Reshaping an antibody against a Lysinibacillus YlzJ-like protein

The surface this antibody Fv covers on the Lysinibacillus YlzJ-like protein takes in several strands, a short helix and the neighbouring loops, with polar and charged side chains set among hydrophobic ones. The structures here are models, and every effect on binding is a prediction drawn from them, not a measurement.

Target: MGRNLEQININFCEQNGDVIITYDINDSLAALIPNVGDVVNIDGNYRAVSERAFTYSPRTITVTIYLEEL

Starting design: VH: DVKLQESGGGSVKLGGSLKLSCVVSGFDANDNLMSWVRQTPEKRLELVAVIAPFSFKKYYPDNVKGRFTISRDNAENTLYLQMSSLKSEDTALYYCARLNYDDASFDYWGQGTSVTVSS VL: DIQLTQSPASLAVSLGQRATISCRASQSLTDDDYNLLHWYQHKPGQPPKLLIKYASELESGVPARFSGSGSGTDFTLNIHPVEEEDTATYYCQHILDLPFTFGGGTKLEIK

Co-folded model of the target and the binder:
């Protein structure tokens, strides 16, 4: 309980669940989380967001972003 | 040392286009939230654009959405703002700034580049 | 968008006295125990500089004569004692949601 400054953990993953990169961002920046269908550029490689999964814990929301090849 | 150096400002006619640049040194702009913030002639500060690490998302307030595009060049560690369909209210001093992930503060700023939109 | 209204628009304060700057938000910026508001100092010819985070946390390197308080929709920046180098425009900024907006600014002059 106590402190309620929330962070959003964003995991960018391969289809098999392997994590490519992660970020912890202030929850006020939630508008920057990619949506399904968005095209993202990771190190010059364009990928599409195929799925998002949300995991809720007491002080953290984890968003897992699954990426597919374009 | 951290330095952000804007350039590309100038005078442009209503409806015109202009591309601003910001050379970043002292950190990797690609792995950070980067933004453009402008100061109007009335001395108001306004967020103009945000780009997420690795360009995985871009954000624009409604008043510039569809007219402005933020981008970056990883090889040159340079941030850009492409402005089009310019209006008189876009006259401002444009700063590039880093937006801190952790606390959502603007913790590093350049000195700004001036844009004047005239009829 | 959240509106932040600062008052006064300008003030002149004698050296060594107290300057009090107000920021009022169009909706509450309090999320549980956290006040989602930052303060910046903007001196002419320099970029803005972060002073205070979360309404009351002094940024590293900021003199203790700066302090912030408030909650909900009403926030205050205090400078005491005011020194000559404090001549600047002060801005509040909310961090509730994008787009982050700024107050209209309060210009402080030393008389």
């Amino acid at each position: 309980m106590g402190r309620n400054l929330e962070q959003i953990n964003i995991n960018f993953c391969e289809q098999n669940g392997d994590v490519i990169i992660t970020y912890d961002i202030n929850d006020s920046l939630a508008a920057l989380i990619p949506n399904v269908g968005d095209v993202v550029n990771i190190d010059g490689n364009y990928r599409a967001v195929s799925e998002r999964a949300f995991t809720y814990s007491p002080r953290t929301i984890t968003v897992t972003i699954y990426l597919e090849e374009l | 040392d951290v330095k952000l150096q804007e350039s590309g400002g100038g005078s442009v006619k209503l409806g015109g286009s202009l591309k601003l640049s910001c050379v970043v040194s002292g950190f990797d702009a690609n792995d950070n939230l980067m933004s453009w913030v402008r100061q109007t002639p009335e001395k108001r500060l306004e967020l103009v654009a945000v780009i997420a690490p690795f360009s995985f998302k871009k954000y624009y307030p409604d008043n510039v959405k569809g007219r402005f595009t933020i981008s970056r060049d990883n090889a040159e560690n340079t941030l850009y703002l492409q402005m089009s369909s310019l209006k008189s209210e876009d006259t401002a001093l444009y700063y590039c700034a880093r937006l801190n992930y952790d606390d959502a503060s603007f913790d590093y700023w350049g000195q700004g580049t001036s844009v004047t939109v005239s009829s | 968008d959240i509106q932040l209204t600062q008052s006064p628009a300008s003030l002149a304060v004698s050296l060594g006295q107290r300057a009090t700057i107000s920021c009022r938000a169009s909706q509450s910026l309090t999320d549980d125990d956290y006040n989602l508001l930052h303060w910046y100092q903007h001196k002419p010819g320099q970029p803005p500089k972060l002073l205070i985070k979360y309404a009351s946390e002094l940024e590293s390197g900021v003199p203790a004569r700066f302090s912030g308080s408030g909650s909900g929709t009403d926030f205050t920046l205090n400078i005491h004692p005011v020194e000559e180098e404090d001549t600047a425009t002060y801005y509040c900024q909310h961090i509730l949601d994008l787009p982050f907006t700024f107050g209209g600014g309060t210009k402080l002059e030393i008389k």

Numbering runs sequentially along each chain instead of following an antibody scheme. Antibody residues carry a VH or VL label, and unlabelled residues belong to the target. Each variant is built from, and compared with, the current lead, which at first is the starting design.

1. Q: What does VH K57R + VH D102Y + VL L96E do? VH Lys57 in CDR-H2 touches Leu32 and salt-bridges Asp38, VH Asp102 in CDR-H3 makes backbone hydrogen bonds with Gln7 and Asn26, and VL Leu96 grazes Ser28. A: Predicted affinity rises, and all three mutations enter the current lead. VH Arg57 keeps lysine's contacts and adds hydrogen bonds to the backbone of Ala31 and Ile33. VH Tyr102 keeps the backbone bonds and rests against Gln7 and Asp24. Either could explain the gain, while VL Glu96 remains peripheral.

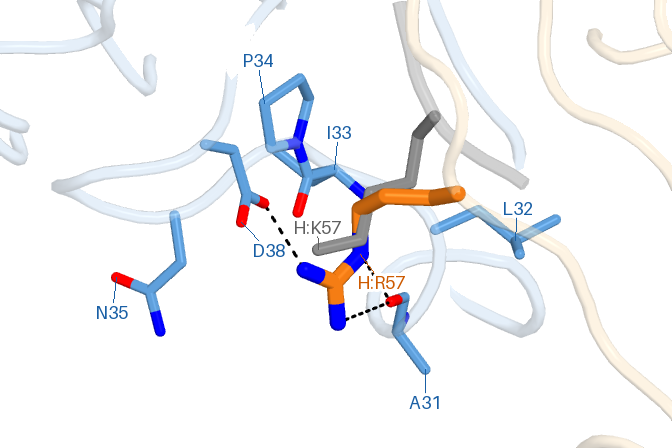
VH K57R beside Ala31, Leu32, Ile33 and Asp38, with the old side chain gray, the new one orange and the target's residues blue. Throughout, dashed lines are the polar contacts of just the one model drawn; a bond that most other predictions lack is treated as absent in the text.

2. Q: How does VL D33S + VL L98M fare? VL Asp33 has no lasting contact, while VL Leu98 in CDR-L3 lies against Leu29 and Leu32. A: The pair is predicted to destabilize the complex and is dropped. VL Met98 meets the same leucines, and VL Ser33 only brushes Asn4, so the contacts offer no clear explanation.

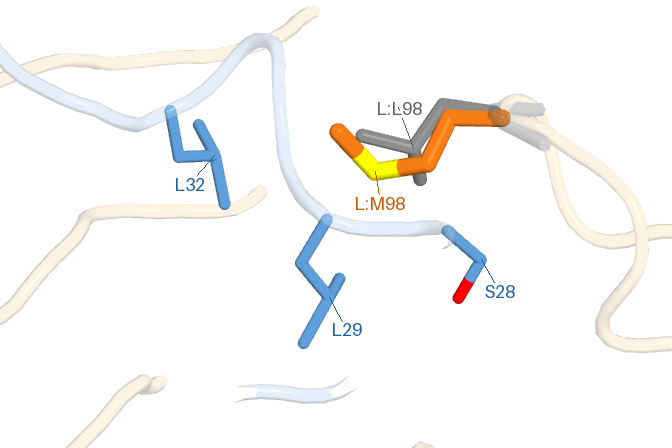
VL L98M near Ser28, Leu29 and Leu32.

3. Q: What about VH R57I + VL D32L + VL L36Y? VH Arg57 engages Asp38 and the stretch from Ala31 to Ile33. In CDR-L1, VL Asp32 has no steady partner and VL Leu36 skims Glu6. A: Predicted affinity falls, so the current lead stays. VH Ile57 touches Leu32 and Pro34, VL Leu32 reaches Asn4, and VL Tyr36 hydrogen-bonds to Asp27. These contacts may not repay the loss of arginine's salt bridge and hydrogen bonds.

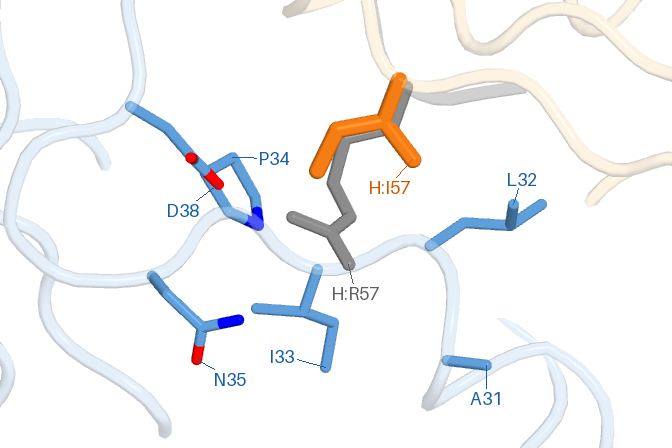
VH R57I alongside Ala31, Leu32, Ile33, Pro34 and Asp38.

4. Q: What follows from VH L33V + VH P53I? VH Leu33 in CDR-H1 makes only glancing contact with Leu29 and Leu32, and VH Pro53 sits against Tyr23. A: Predicted affinity rises sharply, and this variant becomes the current lead. VH Val33 settles against Leu32, and VH Ile53 keeps Tyr23. Nearby, VH Ala52 gains contact with Leu32 and VH Phe54 with Phe12. Together the mutations may seat the loops more snugly on this hydrophobic patch.

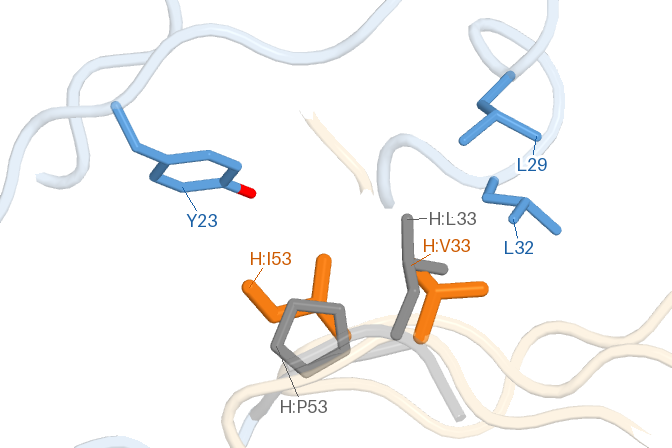
VH L33V and VH P53I with Tyr23, Leu29 and Leu32.

5. Q: What happens with VH L99E + VL L98I? Both original leucines, one in each chain's third CDR, contact Leu29. A: The pair is predicted to destabilize the complex severely and is discarded. No reliable binding pose emerges. Burying a carboxylate against Leu29 is a plausible cause, though the differently branched isoleucine could contribute.

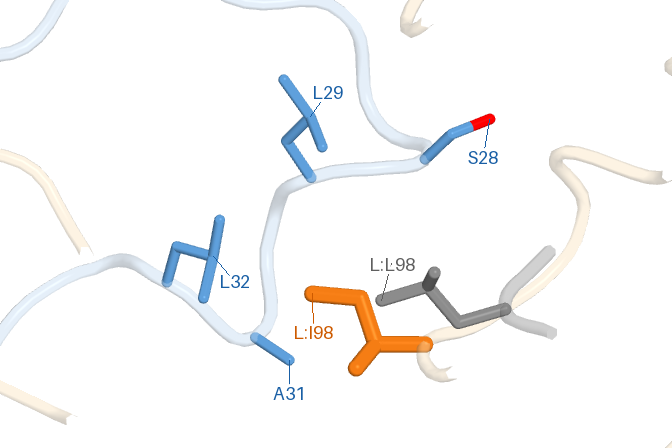
VL L98I near Ser28, Leu29, Ala31 and Leu32.

6. Q: Where does VL D32N + VL L36F take the design? The old residues lightly touch Arg3 and Glu6, respectively. A: Predicted affinity is about the same, and the current lead stands. VL Asn32 finds no steady partner, and VL Phe36 still only skims Glu6. Both positions probably lie too near the rim for these substitutions to matter.

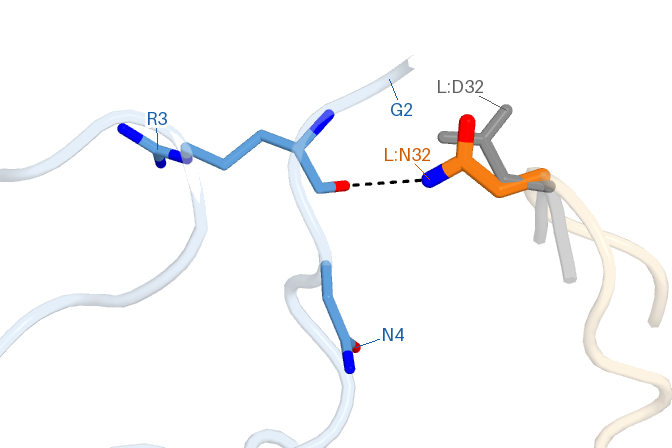
VL D32N near Gly2, Arg3 and Asn4.

7. Q: What is the effect of VH A52V + VH R57L? Both old residues touch Leu32, and the arginine also bonds to Asp38 and the Ile33 backbone. A: Predicted affinity falls steeply, and neither mutation is kept. Both replacements still meet Leu32, but the polar bonds disappear, as do the contacts of VH Val33 with Leu32 and VH Phe56 with Tyr46. Valine may crowd a space suited to alanine, compounding the loss of arginine.

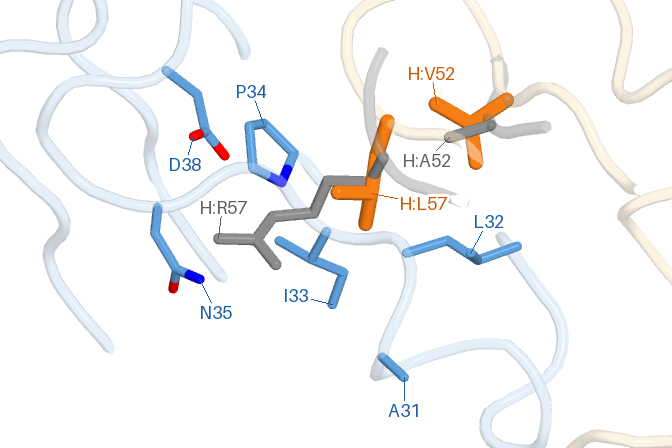
VH R57L and VH A52V beside Leu32, Ile33 and Asp38.

8. Q: How does the complex respond to VH F54N + VH R57V + VH Y101F? VH Phe54 nestles among Phe12, Ile21, Tyr23 and Ile42. VH Arg57 engages Leu32, Ile33 and Asp38, and VH Tyr101 lies along Tyr23, Asp24 and Ile25. A: It is predicted to be strongly destabilized, so the variant is set aside. VH Asn54 hydrogen-bonds to Tyr23 and Asn41 but loses the other three hydrophobic partners. VH Val57 gives up the polar bonds, and VH Phe101 loses Asp24. Vacating the hydrophobic cluster is a likely cost, though it is not isolated here.

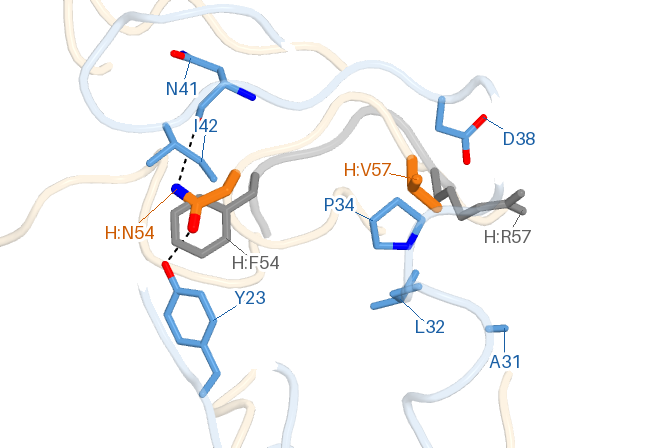
VH F54N and VH R57V with Tyr23, Leu32, Asp38, Asn41 and Ile42.

9. Q: What comes of VH S55T + VH Y101Q + VL D33N? VH Ser55 grazes Leu32, Pro34, Val39 and Val40, VH Tyr101 covers Tyr23 through Ile25, and VL Asp33 has no steady contact. A: Predicted affinity holds roughly level, leaving the current lead in place. VH Thr55 leans on Pro34, and VL Asn33 stays free. VH Gln101 trades ring packing for a hydrogen bond to the Asp24 backbone and retains the backbone-to-backbone bond with Asn26, which suggests the ring is replaceable.

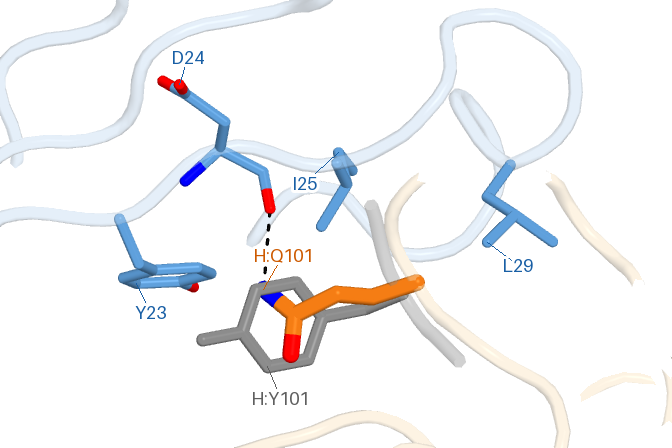
VH Y101Q near Tyr23, Asp24, Ile25 and Leu29.

10. Q: How about VH V33I + VH L99Y + VL Y54I? VH Val33 touches Leu32, VH Leu99 touches Leu29, and VL Tyr54 in CDR-L2 both contacts and hydrogen-bonds to Glu6. A: A large fall in predicted affinity rules this variant out, and the model cannot place it with confidence. A bulky tyrosine may not fit against Leu29, although the other mutations could share the blame.

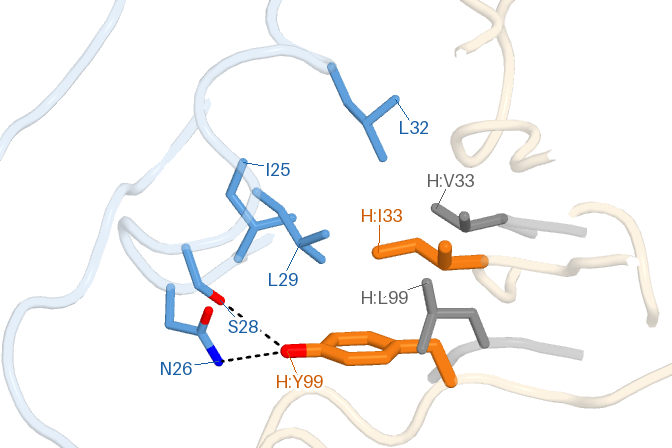
VH L99Y and VH V33I near Ile25, Asn26, Leu29 and Leu32.

11. Q: What does VH V33L + VH R57V bring? Both old residues meet Leu32, with the arginine also holding Ile33 and Asp38. A: Predicted affinity barely moves, and the current lead is retained. VH Leu33 shifts to Leu29, and VH Val57 touches Leu32 and Pro34. The salt bridge therefore seems dispensable in this setting. Restoring the leucine also hints that VH Ile53 supplied much of variant 4's gain, though the two mutations here could offset each other.

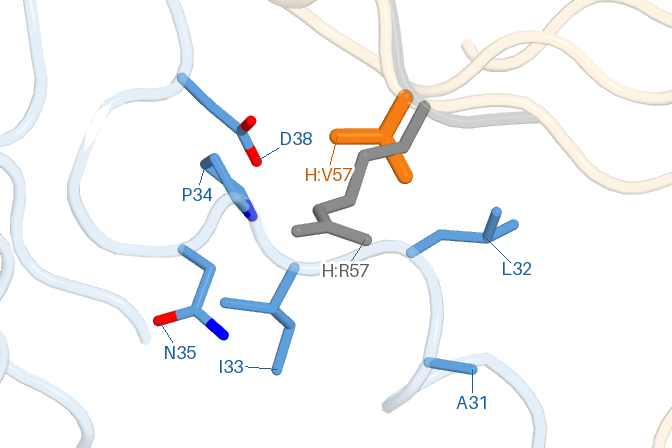
VH R57V beside Leu32, Ile33, Pro34 and Asp38.

12. Q: What is the result of VL Y34A + VL Y54N? Both tyrosines rest against Glu6, and VL Tyr54 hydrogen-bonds to it. A: The pair is predicted to leave stability essentially unchanged and is not adopted. VL Ala34 still touches Glu6, while VL Asn54 loses steady contact. These rings apparently add little at this edge of the interface.

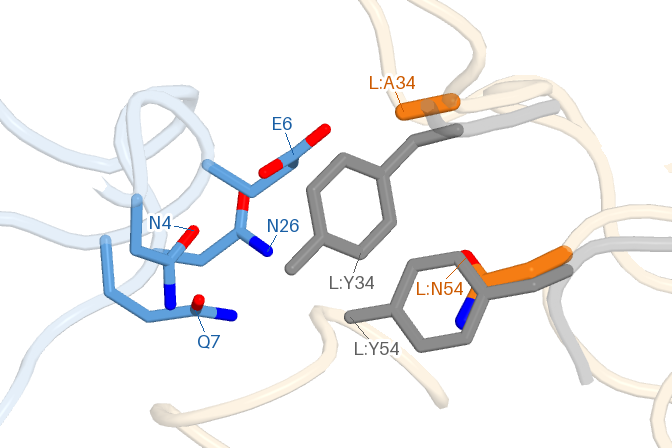
VL Y34A and VL Y54N near Asn4, Glu6, Gln7 and Asn26.

13. Q: How does VH R57I + VH Y101K + VL D97S compare? VH Arg57 engages Leu32, Ile33 and Asp38, VH Tyr101 spans Tyr23 through Ile25, and VL Asp97 brushes Ser28. A: The trio is predicted to destabilize the complex and is not carried forward. VH Ile57 touches Leu32, Pro34 and Asp38 without polar bonds. VH Lys101 keeps Tyr23 and the Asn26 backbone bond but loses Asp24 and Ile25, while VL Ser97 stays marginal. The two VH losses may add up, although each position accepts a different substitution in another variant.

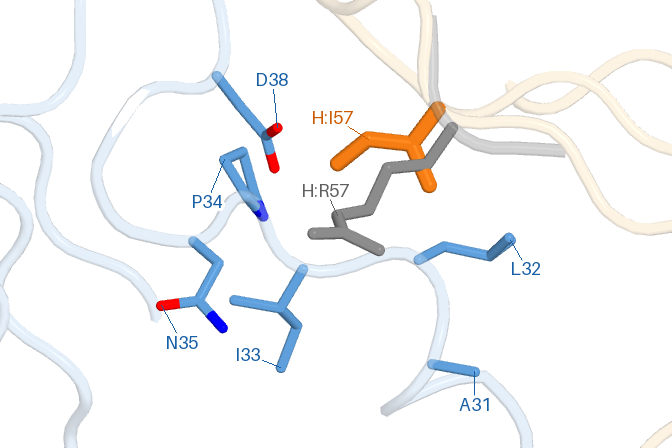
VH R57I next to Leu32, Ile33, Pro34 and Asp38.

14. Q: What happens under VH A52Y + VL Y34N? VH Ala52 sits against Leu32, and VL Tyr34 against Glu6. A: Predicted affinity falls heavily, with no dependable pose, and the current lead stays. Since VL Tyr34 proves replaceable in variant 12, the likelier cause is a large ring crowding Leu32 from VH position 52, consistent with variant 7.

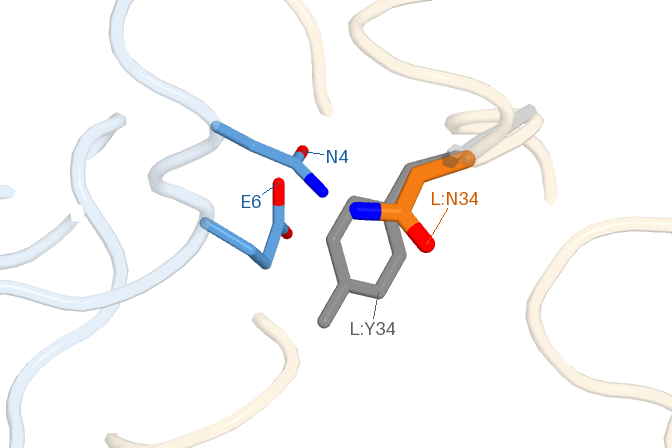
VL Y34N near Asn4 and Glu6, with the variant overlaid on the earlier design's pose.

15. Q: What does VH F54N + VH F56L + VH Y102L do? VH Phe54 contacts Phe12, Ile21, Tyr23 and Ile42, and VH Phe56 contacts Val39 and Tyr46. VH Tyr102 rests on Gln7 and Asp24, with backbone bonds to Gln7 and Asn26. A: The set is predicted to destabilize the complex greatly and is rejected. VH Asn54 bonds to Asn41 but loses the hydrophobic cluster, VH Leu56 hardly reaches Val39, and VH Leu102 loses Gln7. Removing so much aromatic surface probably explains the result.

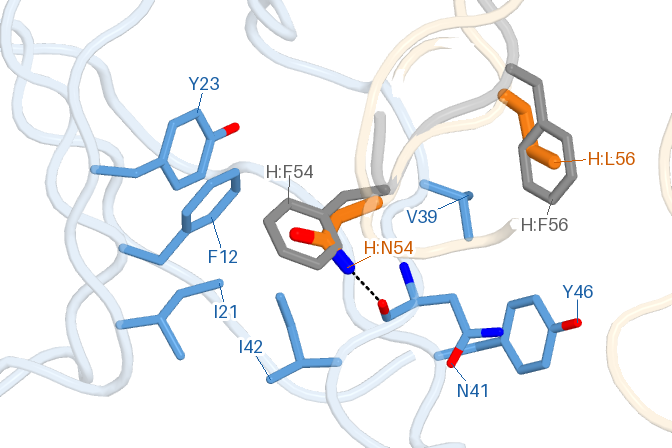
VH F54N and VH F56L among Phe12, Ile21, Tyr23, Val39, Asn41, Ile42 and Tyr46.

The best design overall is variant 4, carrying VH L33V + VH P53I + VH K57R + VH D102Y + VL L96E. Its predicted affinity is far above that of the start, and its interface is modelled with confidence.

Final design: VH: DVKLQESGGGSVKLGGSLKLSCVVSGFDANDNVMSWVRQTPEKRLELVAVIAIFSFRKYYPDNVKGRFTISRDNAENTLYLQMSSLKSEDTALYYCARLNYYDASFDYWGQGTSVTVSS VL: DIQLTQSPASLAVSLGQRATISCRASQSLTDDDYNLLHWYQHKPGQPPKLLIKYASELESGVPARFSGSGSGTDFTLNIHPVEEEDTATYYCQHIEDLPFTFGGGTKLEIK

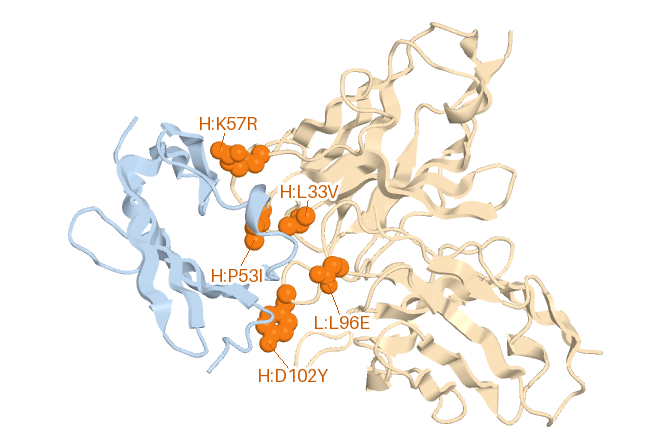
The whole final complex, with the target pale blue, the binder pale orange and side chains that differ from the start as orange spheres.

What does this target want? Since every variant combines mutations, these preferences are inferences. The predictions favor a hydrophobic CDR-H2, with VH Ile53 against Tyr23, VH Phe54 in the cluster around Phe12 and Ile42, and VH Phe56 against Val39 and Tyr46. Around Leu29 and Leu32 they favor closely fitted aliphatic side chains: alanine at VH 52, valine or leucine at VH 33, and leucine at VH 99 and VL 98.

Arginine at VH 57 suits Asp38 and the nearby backbone, though valine is tolerated in one combination. VH 101 and VH 102 supply backbone bonds to Asn26, with tyrosine favored at both and glutamine a possible alternative at VH 101. The VL positions facing Arg3 and Glu6 look more forgiving. The predictions argue against extra bulk at VH 52, a charge or large ring at VH 99, and a small polar residue in place of VH Phe54.